A binder for this site on Rpn8/Rpn11, a proteasome lid subunit from Sphingomonadales, faced a mixed chemical problem: covering aromatic and aliphatic side chains while accommodating the charged groups set among them. The binder here was a nanobody, numbered sequentially rather than by an antibody scheme. All structures and binding effects were predicted; none were measured.

Target sequence: MDIEVARQVVETIQREASLAYPHEACGMLLGEGSRIATALPTVNFHPNPEAHFEIDPQALIDAHRAARQGGPQVVGYYHSHPVGTAEPSQTDQAMASGDGRVWAILADGEIRFWQDNPSGFEALSHELVVD

Starting nanobody: QVQLVETGGGLVQPGGSLRLSCAASGFTFSDNKIGWARQVPGKGLEWVSYIDTDGSTKYQSSVKGRFTISRDNAKSTVYLQMNSLKPEDTAVYYCARMGPVYIEFGDDDDDDYWGQGTQVTVSS

Predicted starting complex, target first:
Amino acid sequence: MDIEVARQVVETIQREASLAYPHEACGMLLGEGSRIATALPTVNFHPNPEAHFEIDPQALIDAHRAARQGGPQVVGYYHSHPVGTAEPSQTDQAMASGDGRVWAILADGEIRFWQDNPSGFEALSHELVVD
Amino acid sequence: QVQLVETGGGLVQPGGSLRLSCAASGFTFSDNKIGWARQVPGKGLEWVSYIDTDGSTKYQSSVKGRFTISRDNAKSTVYLQMNSLKPEDTAVYYCARMGPVYIEFGDDDDDDYWGQGTQVTVSS
């Protein structure tokens, strides 16, 4: 309802989280407006990847350059919690800039979507769509 | 409003050294990871290095061992000491505020997307 998510985005995040376990998987969400069309996996650049994530700086640079040149927009980010719930942790809240972008968080096979508002994260409803 | 101003570039011979500075304002400097990227002629923008709040550092493999990033929180300034410079280090260098999900360059108007940067030229 709040956002549309392509089914392949969910499938990609689930697969990447499984492959990364017990590390946090992470990456970017690409699309336009309230529609997420693609999940772009990235290397978890953090030195302690079991409990933290950091998107590869080069991947961030490349994605934002492509968006400025008319490519897909970076509408948000995803990461997995190998331990815990599909909710923003205290660490996630400290890292968020309040820019309104979408965060997808996967834990125990469940993906939930959150909007990064200046007042904090707010849960988003989503509708799965087929390409 | 975030501002990041790069200085210290110049012309240097291969094997030489330069130190770049990045003066930051508009955010709590000590709470932020700061890094460098460079625009190499004929290539895209590449990440070079960052320094985290606890002083830990990371480097792109091509500069590791030759470049040293450091910070002075009292002056809100980041430095990049570049030693053993090579012609392939020729680039415009940009300072950026970095987070786990974002990279923010200096104040960006319509004329300069990346900010002004500082030119480093390594040439005989």

At the outset, the binder's CDR3 lay against the target's Phe53, Ile55, Pro57 and their hydrophobic neighbours. Framework residues Leu45 and Trp47 met the target helix bearing Gln58, and Lys33 of CDR1 paired with target Glu54.

The first round put methionine in place of Ile34, arginine in place of Lys58 and serine in place of Tyr102. Ile34 had no steady target contact, Lys58 in CDR2 leaned on target Phe45 and hydrogen-bonded to its backbone, and Tyr102 grazed target Leu60 and Met95. Given these swaps, the binder was predicted to bind much as before, so the starting design remained the incumbent. Arginine reproduced lysine's contacts, and serine probably had little to lose.

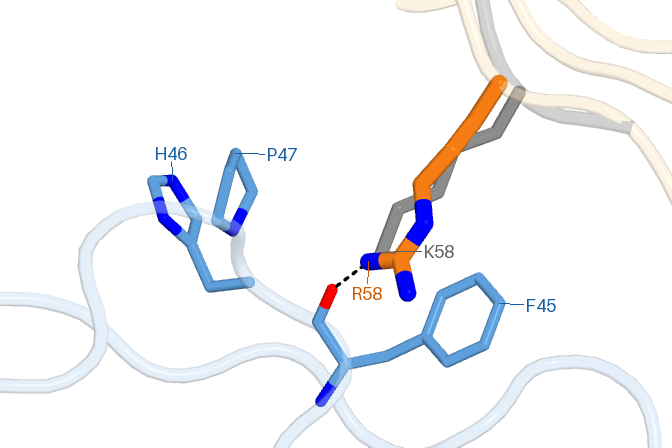
Arginine (orange) in place of binder Lys58 (gray), with target Phe45, His46 and Pro47 in blue. Each close-up shows one of several predicted models, with close polar atoms joined by dashes; the text follows the consensus of the predictions, so the two can differ.

Next came isoleucine in place of Tyr50, a CDR2 residue that rested on target Phe45, Glu54 and Pro57 and hydrogen-bonded to the glutamate. Swapped into the incumbent, it scarcely altered modelled binding and was not kept. Isoleucine lost Glu54 but still covered Phe45 and Pro57, suggesting that the hydrogen bond was dispensable.

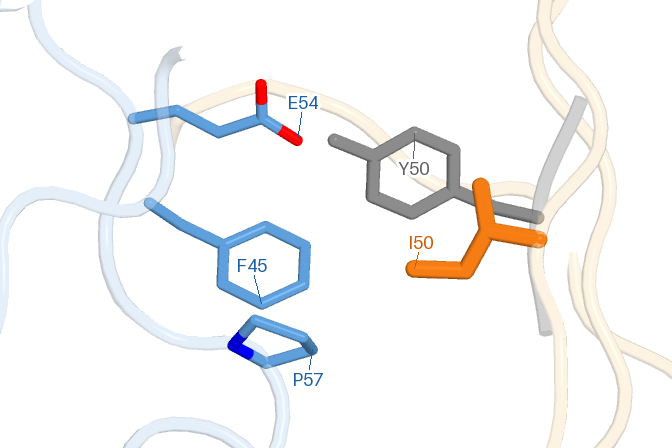
Isoleucine in place of Tyr50, with target Phe45, Glu54 and Pro57.

Round three put alanine in place of Pro100 in CDR3, where proline sat against target Glu54 and Met95 and made a backbone-to-backbone hydrogen bond with Ile55. Relative to the incumbent, the predicted interaction was stronger, and alanine was carried forward. It kept the backbone bond and Met95 while releasing Glu54. Elsewhere, binder Asp112 gained a salt bridge to target Arg65, and binder Tyr113 eased off target Arg68. A smaller, less constrained residue may have let the loop settle more comfortably.

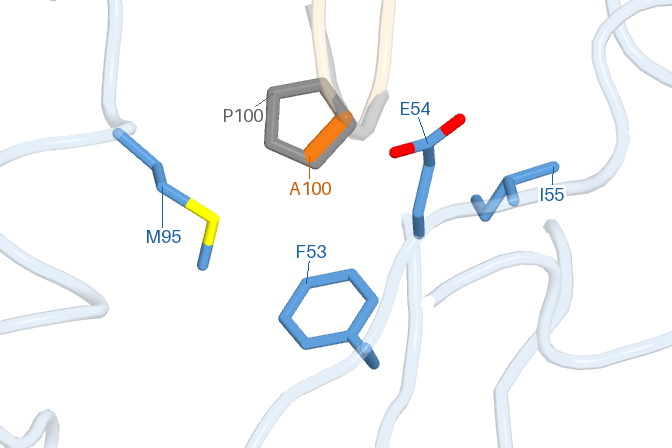
Alanine in place of Pro100, with target Phe53, Glu54, Ile55 and Met95.

Glycine then went in place of Asp112, the CDR3 partner of target Arg65. Once it was introduced, the nanobody was computed to be neither appreciably tighter nor weaker, and aspartate stayed. Glycine made no steady contact, so the bridge was probably worth little, as is common when water competes for the charges.

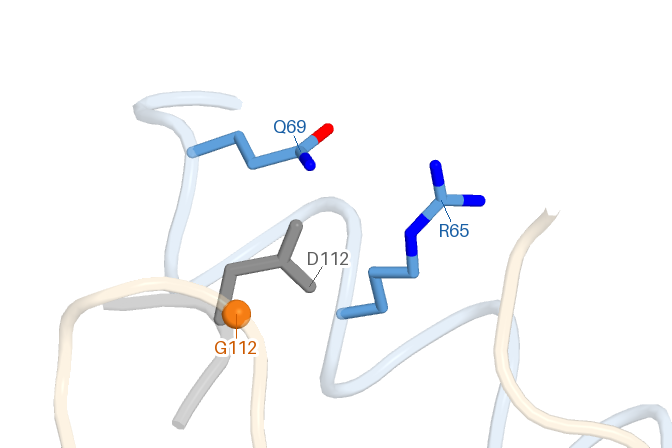
Glycine in place of Asp112, with target Arg65 and Gln69.

Round five put glycine in place of Val101, which nestled against target Phe53, Tyr77 and Trp103 and hydrogen-bonded through its backbone to Tyr77. With glycine, the modelled binder appeared to hold less tightly, so valine stayed. The hydrogen bond survived, but the packing against the rings vanished, as did the salt bridges from binder Asp108 and Asp112. Uncovering that aromatic patch was the likely cost, perhaps compounded by a floppier loop.

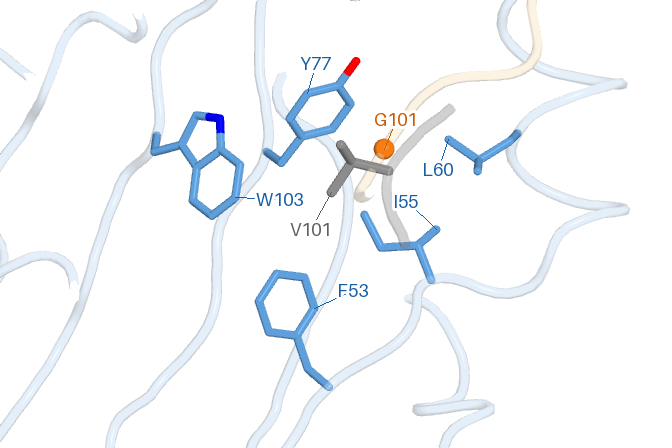
Glycine in place of Val101, with target Phe53, Ile55, Leu60, Tyr77 and Trp103.

Leucine in place of Tyr50 followed, removing a ring that now touched target Phe45 and hydrogen-bonded to Glu54. Given leucine, the binder was expected to bind worse, and the swap was dropped. Leucine only brushed target Phe45, Glu54 and Pro57. Isoleucine had been tolerated, albeit in an earlier background, so side-chain shape seemed a likelier cause than the missing hydroxyl.

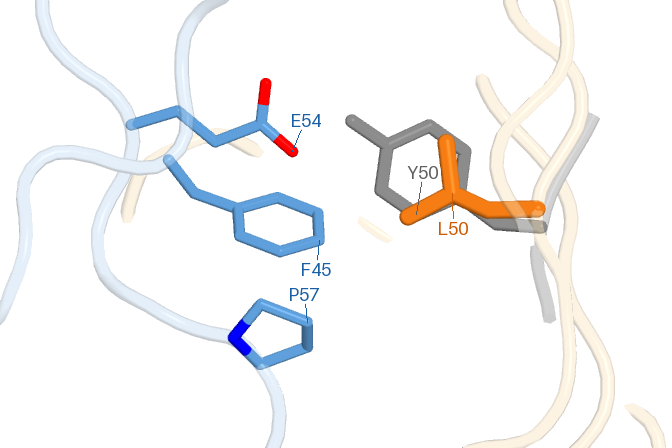
Leucine in place of Tyr50, with target Phe45, Glu54 and Pro57.

Round seven put glutamate in place of Tyr113, at the end of CDR3 and in glancing contact with target Arg68. In the incumbent, this left predicted binding essentially unchanged and was not adopted. Glutamate also merely skimmed the arginine, while the bridges from binder Asp108 and Asp112 lapsed, again suggesting that those ion pairs contributed little.

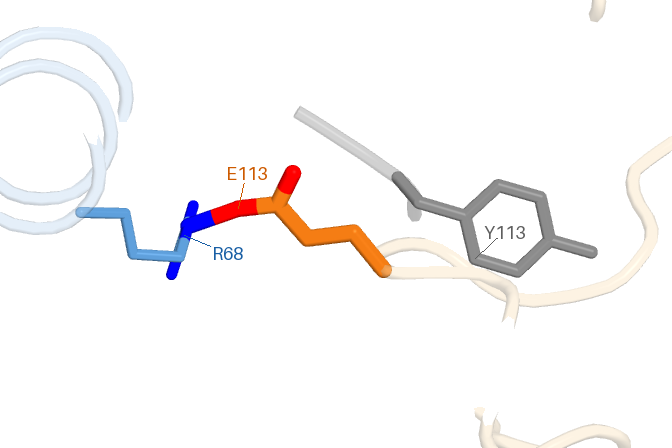
Glutamate in place of Tyr113, with target Arg68.

Round eight combined methionine in place of Val101, valine in place of Ile103 and tyrosine in place of Asp112. On the target, the old residues had respectively met the aromatic patch, the helical face of Pro57, Leu60 and Ile61, and Arg65. The computed interaction was far weaker than that of the incumbent, which stood. Methionine reached target Phe53 and Trp103 but lost Tyr77, hydrogen bond included; valine lost Pro57; tyrosine found no steady partner. Disturbed hydrophobic fit was a plausible cause, though no single swap could be blamed.

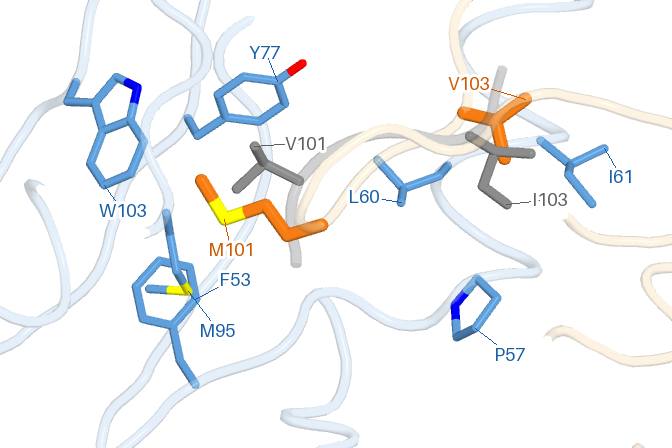
Methionine in place of Val101 and valine in place of Ile103, with target residues including Phe53, Pro57, Tyr77 and Trp103.

Then came phenylalanine in place of Met98, a CDR3 residue without lasting target contact. Once it was introduced, the nanobody became a tighter binder in the prediction and took over as incumbent. The ring lay on target Pro57, binder Trp47 gained packing against target Gln58, and binder Asp112 left target Arg65 for Arg68, which binder Asp108 released. Aromatic faces associate well with proline rings, which probably explained the gain.

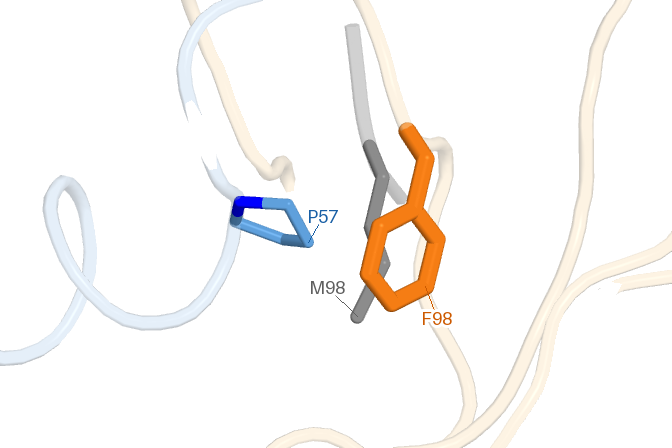
Phenylalanine in place of Met98, with target Pro57.

Round ten put proline back in place of Ala100, which touched target Met95 and bonded to the backbone of Ile55. With proline, the modelled binder appeared to bind less tightly, and alanine stayed. The contacts were unchanged and offered no explanation, but the result agreed with round three.

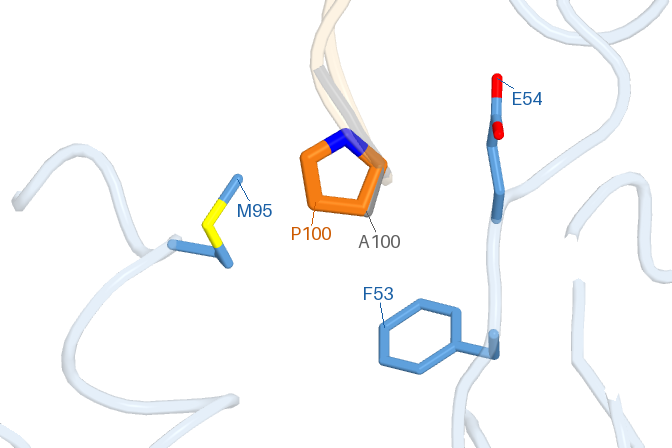
Proline in place of Ala100, with target Phe53, Glu54 and Met95.

Leucine was next in place of Ala100, at the same spot beside target Ile55 and Met95. Given this swap, the binder was predicted to bind worse, leaving the incumbent unchanged. Leucine kept alanine's contacts and added target Phe53 and Glu54. More contact was thus no guarantee of benefit; the bulk may have crowded the site or screened the glutamate from water.

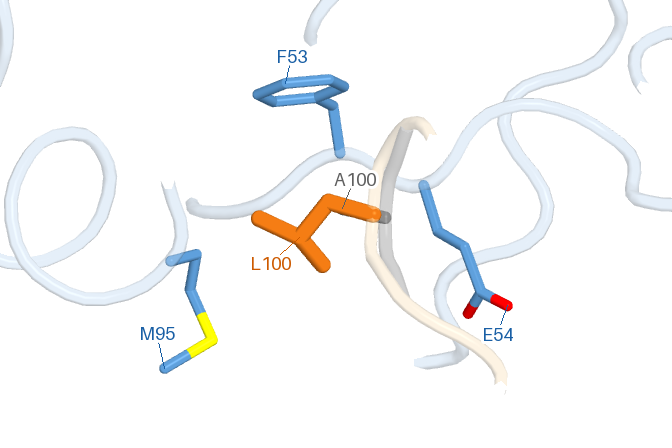
Leucine in place of Ala100, with target Phe53, Glu54 and Met95.

Round twelve brought methionine in place of Ile34, proline in place of Ala100 and tyrosine in place of Asp109. Ile34 had no steady partner, Ala100 held target Ile55 and Met95, and Asp109 grazed target Arg68. Swapped into the incumbent, the set impaired computed binding and was discarded. Methionine and tyrosine made no lasting contact, while proline kept alanine's partners and added target Phe53. Having been unfavourable alone, proline was the likeliest cause.

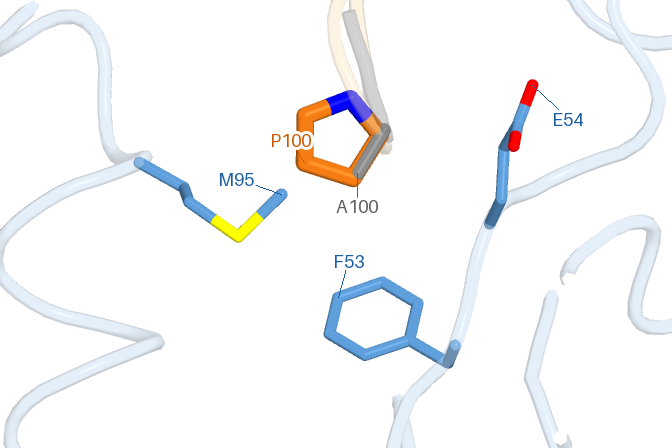
Proline in place of Ala100, beside target Phe53, Glu54 and Met95.

Round thirteen put valine in place of Lys58, asparagine in place of Gly99 and isoleucine in place of Tyr102. Lysine had engaged target Phe45, while glycine lightly touched target Glu54, and tyrosine target Leu60 and Met95. Relative to the incumbent, the predicted interaction was far weaker, and none was kept. Valine lost the hydrogen bond and hardly reached Phe45, asparagine bonded to the backbone of Met95, and isoleucine made only faint contacts. Losing the hold on Phe45 or glycine's conformational freedom could have mattered, but the effects were inseparable.

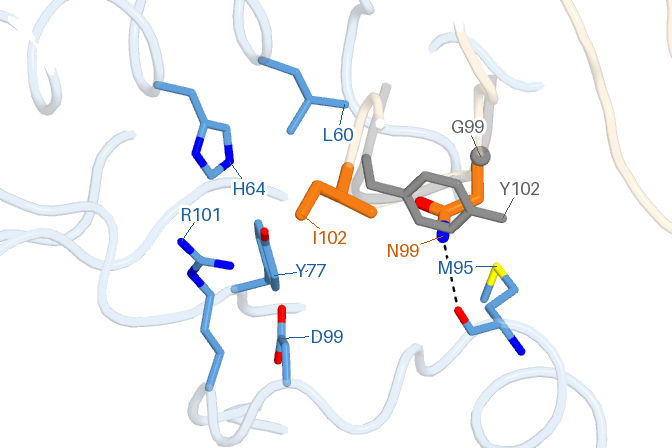
Isoleucine in place of Tyr102 and asparagine in place of Gly99, with target residues including Leu60, Tyr77 and Met95.

Asparagine then went in place of Tyr50, still the partner of target Phe45 and Glu54. Once it was introduced, modelled affinity was about the same, and tyrosine stayed. Asparagine only brushed target Phe45, Glu54 and Pro57, just as leucine had, so these contacts did not explain why the two fared differently.

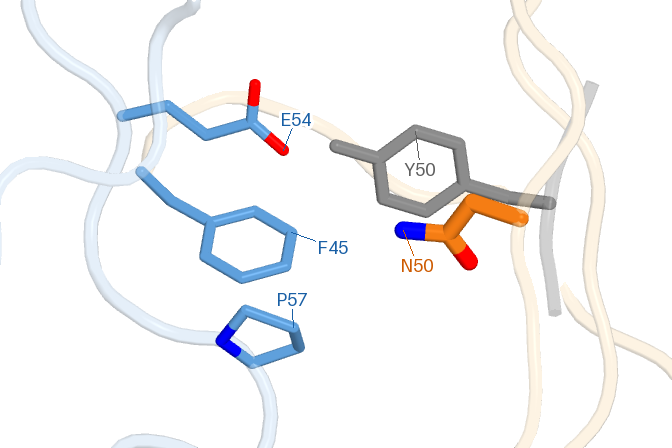
Asparagine in place of Tyr50, with target Phe45, Glu54 and Pro57.

Round fifteen put tyrosine in place of Glu104, phenylalanine in place of Asp111 and glycine in place of Asp112, all in CDR3. Glu104 had no steady contact, Asp111 skimmed target Arg68, and Asp112 formed a salt bridge with it. With these swaps, the modelled binder appeared to bind more tightly and became the incumbent. Tyrosine lay against target Ser97 and hydrogen-bonded to it, phenylalanine covered target Ile61 and His64, and glycine gave up the bridge. Binder Tyr102 also settled on Ser97, and binder Asp110 engaged target His64 and Arg101. Trading underused carboxylates for rings plausibly broadened the interface, though the credit belonged to the set.

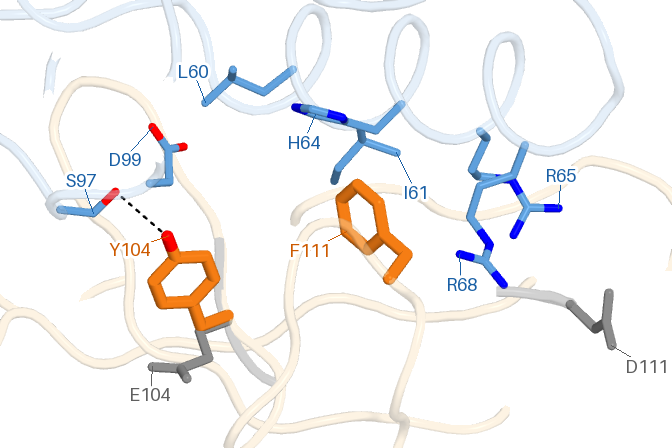
Phenylalanine in place of Asp111 and tyrosine in place of Glu104, the old binder overlaid on the new pose, with target residues including Ile61, His64 and Ser97.

That design was the best overall, carrying Phe98, Ala100, Tyr104, Phe111 and Gly112. It was predicted to bind far better than the start, with a confidently modelled interface.

Final sequence: QVQLVETGGGLVQPGGSLRLSCAASGFTFSDNKIGWARQVPGKGLEWVSYIDTDGSTKYQSSVKGRFTISRDNAKSTVYLQMNSLKPEDTAVYYCARFGAVYIYFGDDDDFGYWGQGTQVTVSS

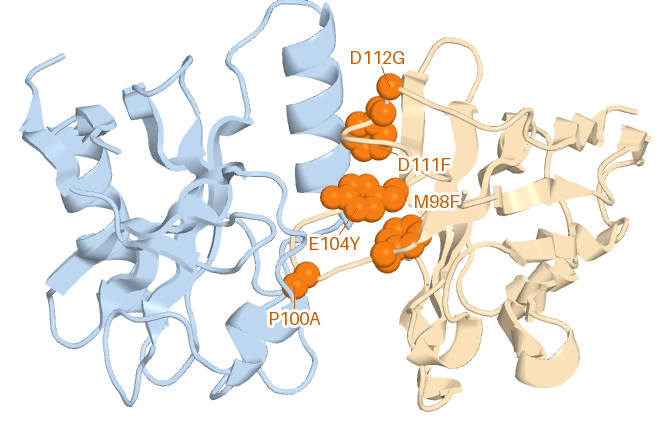
The final complex, with the target pale blue, the binder pale orange and side chains differing from the start as orange spheres.

Taken together, the predictions favoured a CDR3 fitted to the target's hydrophobic surface: an aromatic ring at binder position 98 over target Pro57, a small alanine at 100 with its backbone bonded to target Ile55, and valine at 101 against target Phe53, Tyr77 and Trp103. Support for binder Lys58 and Ile103, and for rings at 104 and 111, came only from combined swaps. Binder Lys33, Leu45 and Trp47 held target Glu54, Gln58 and nearby residues but were never varied. Binder position 50 tolerated isoleucine or asparagine as well as tyrosine, and salt bridges to target Arg65 and Arg68 seemed expendable. The choices to avoid, by these predictions, were proline or leucine at 100, glycine at 101 and leucine at 50.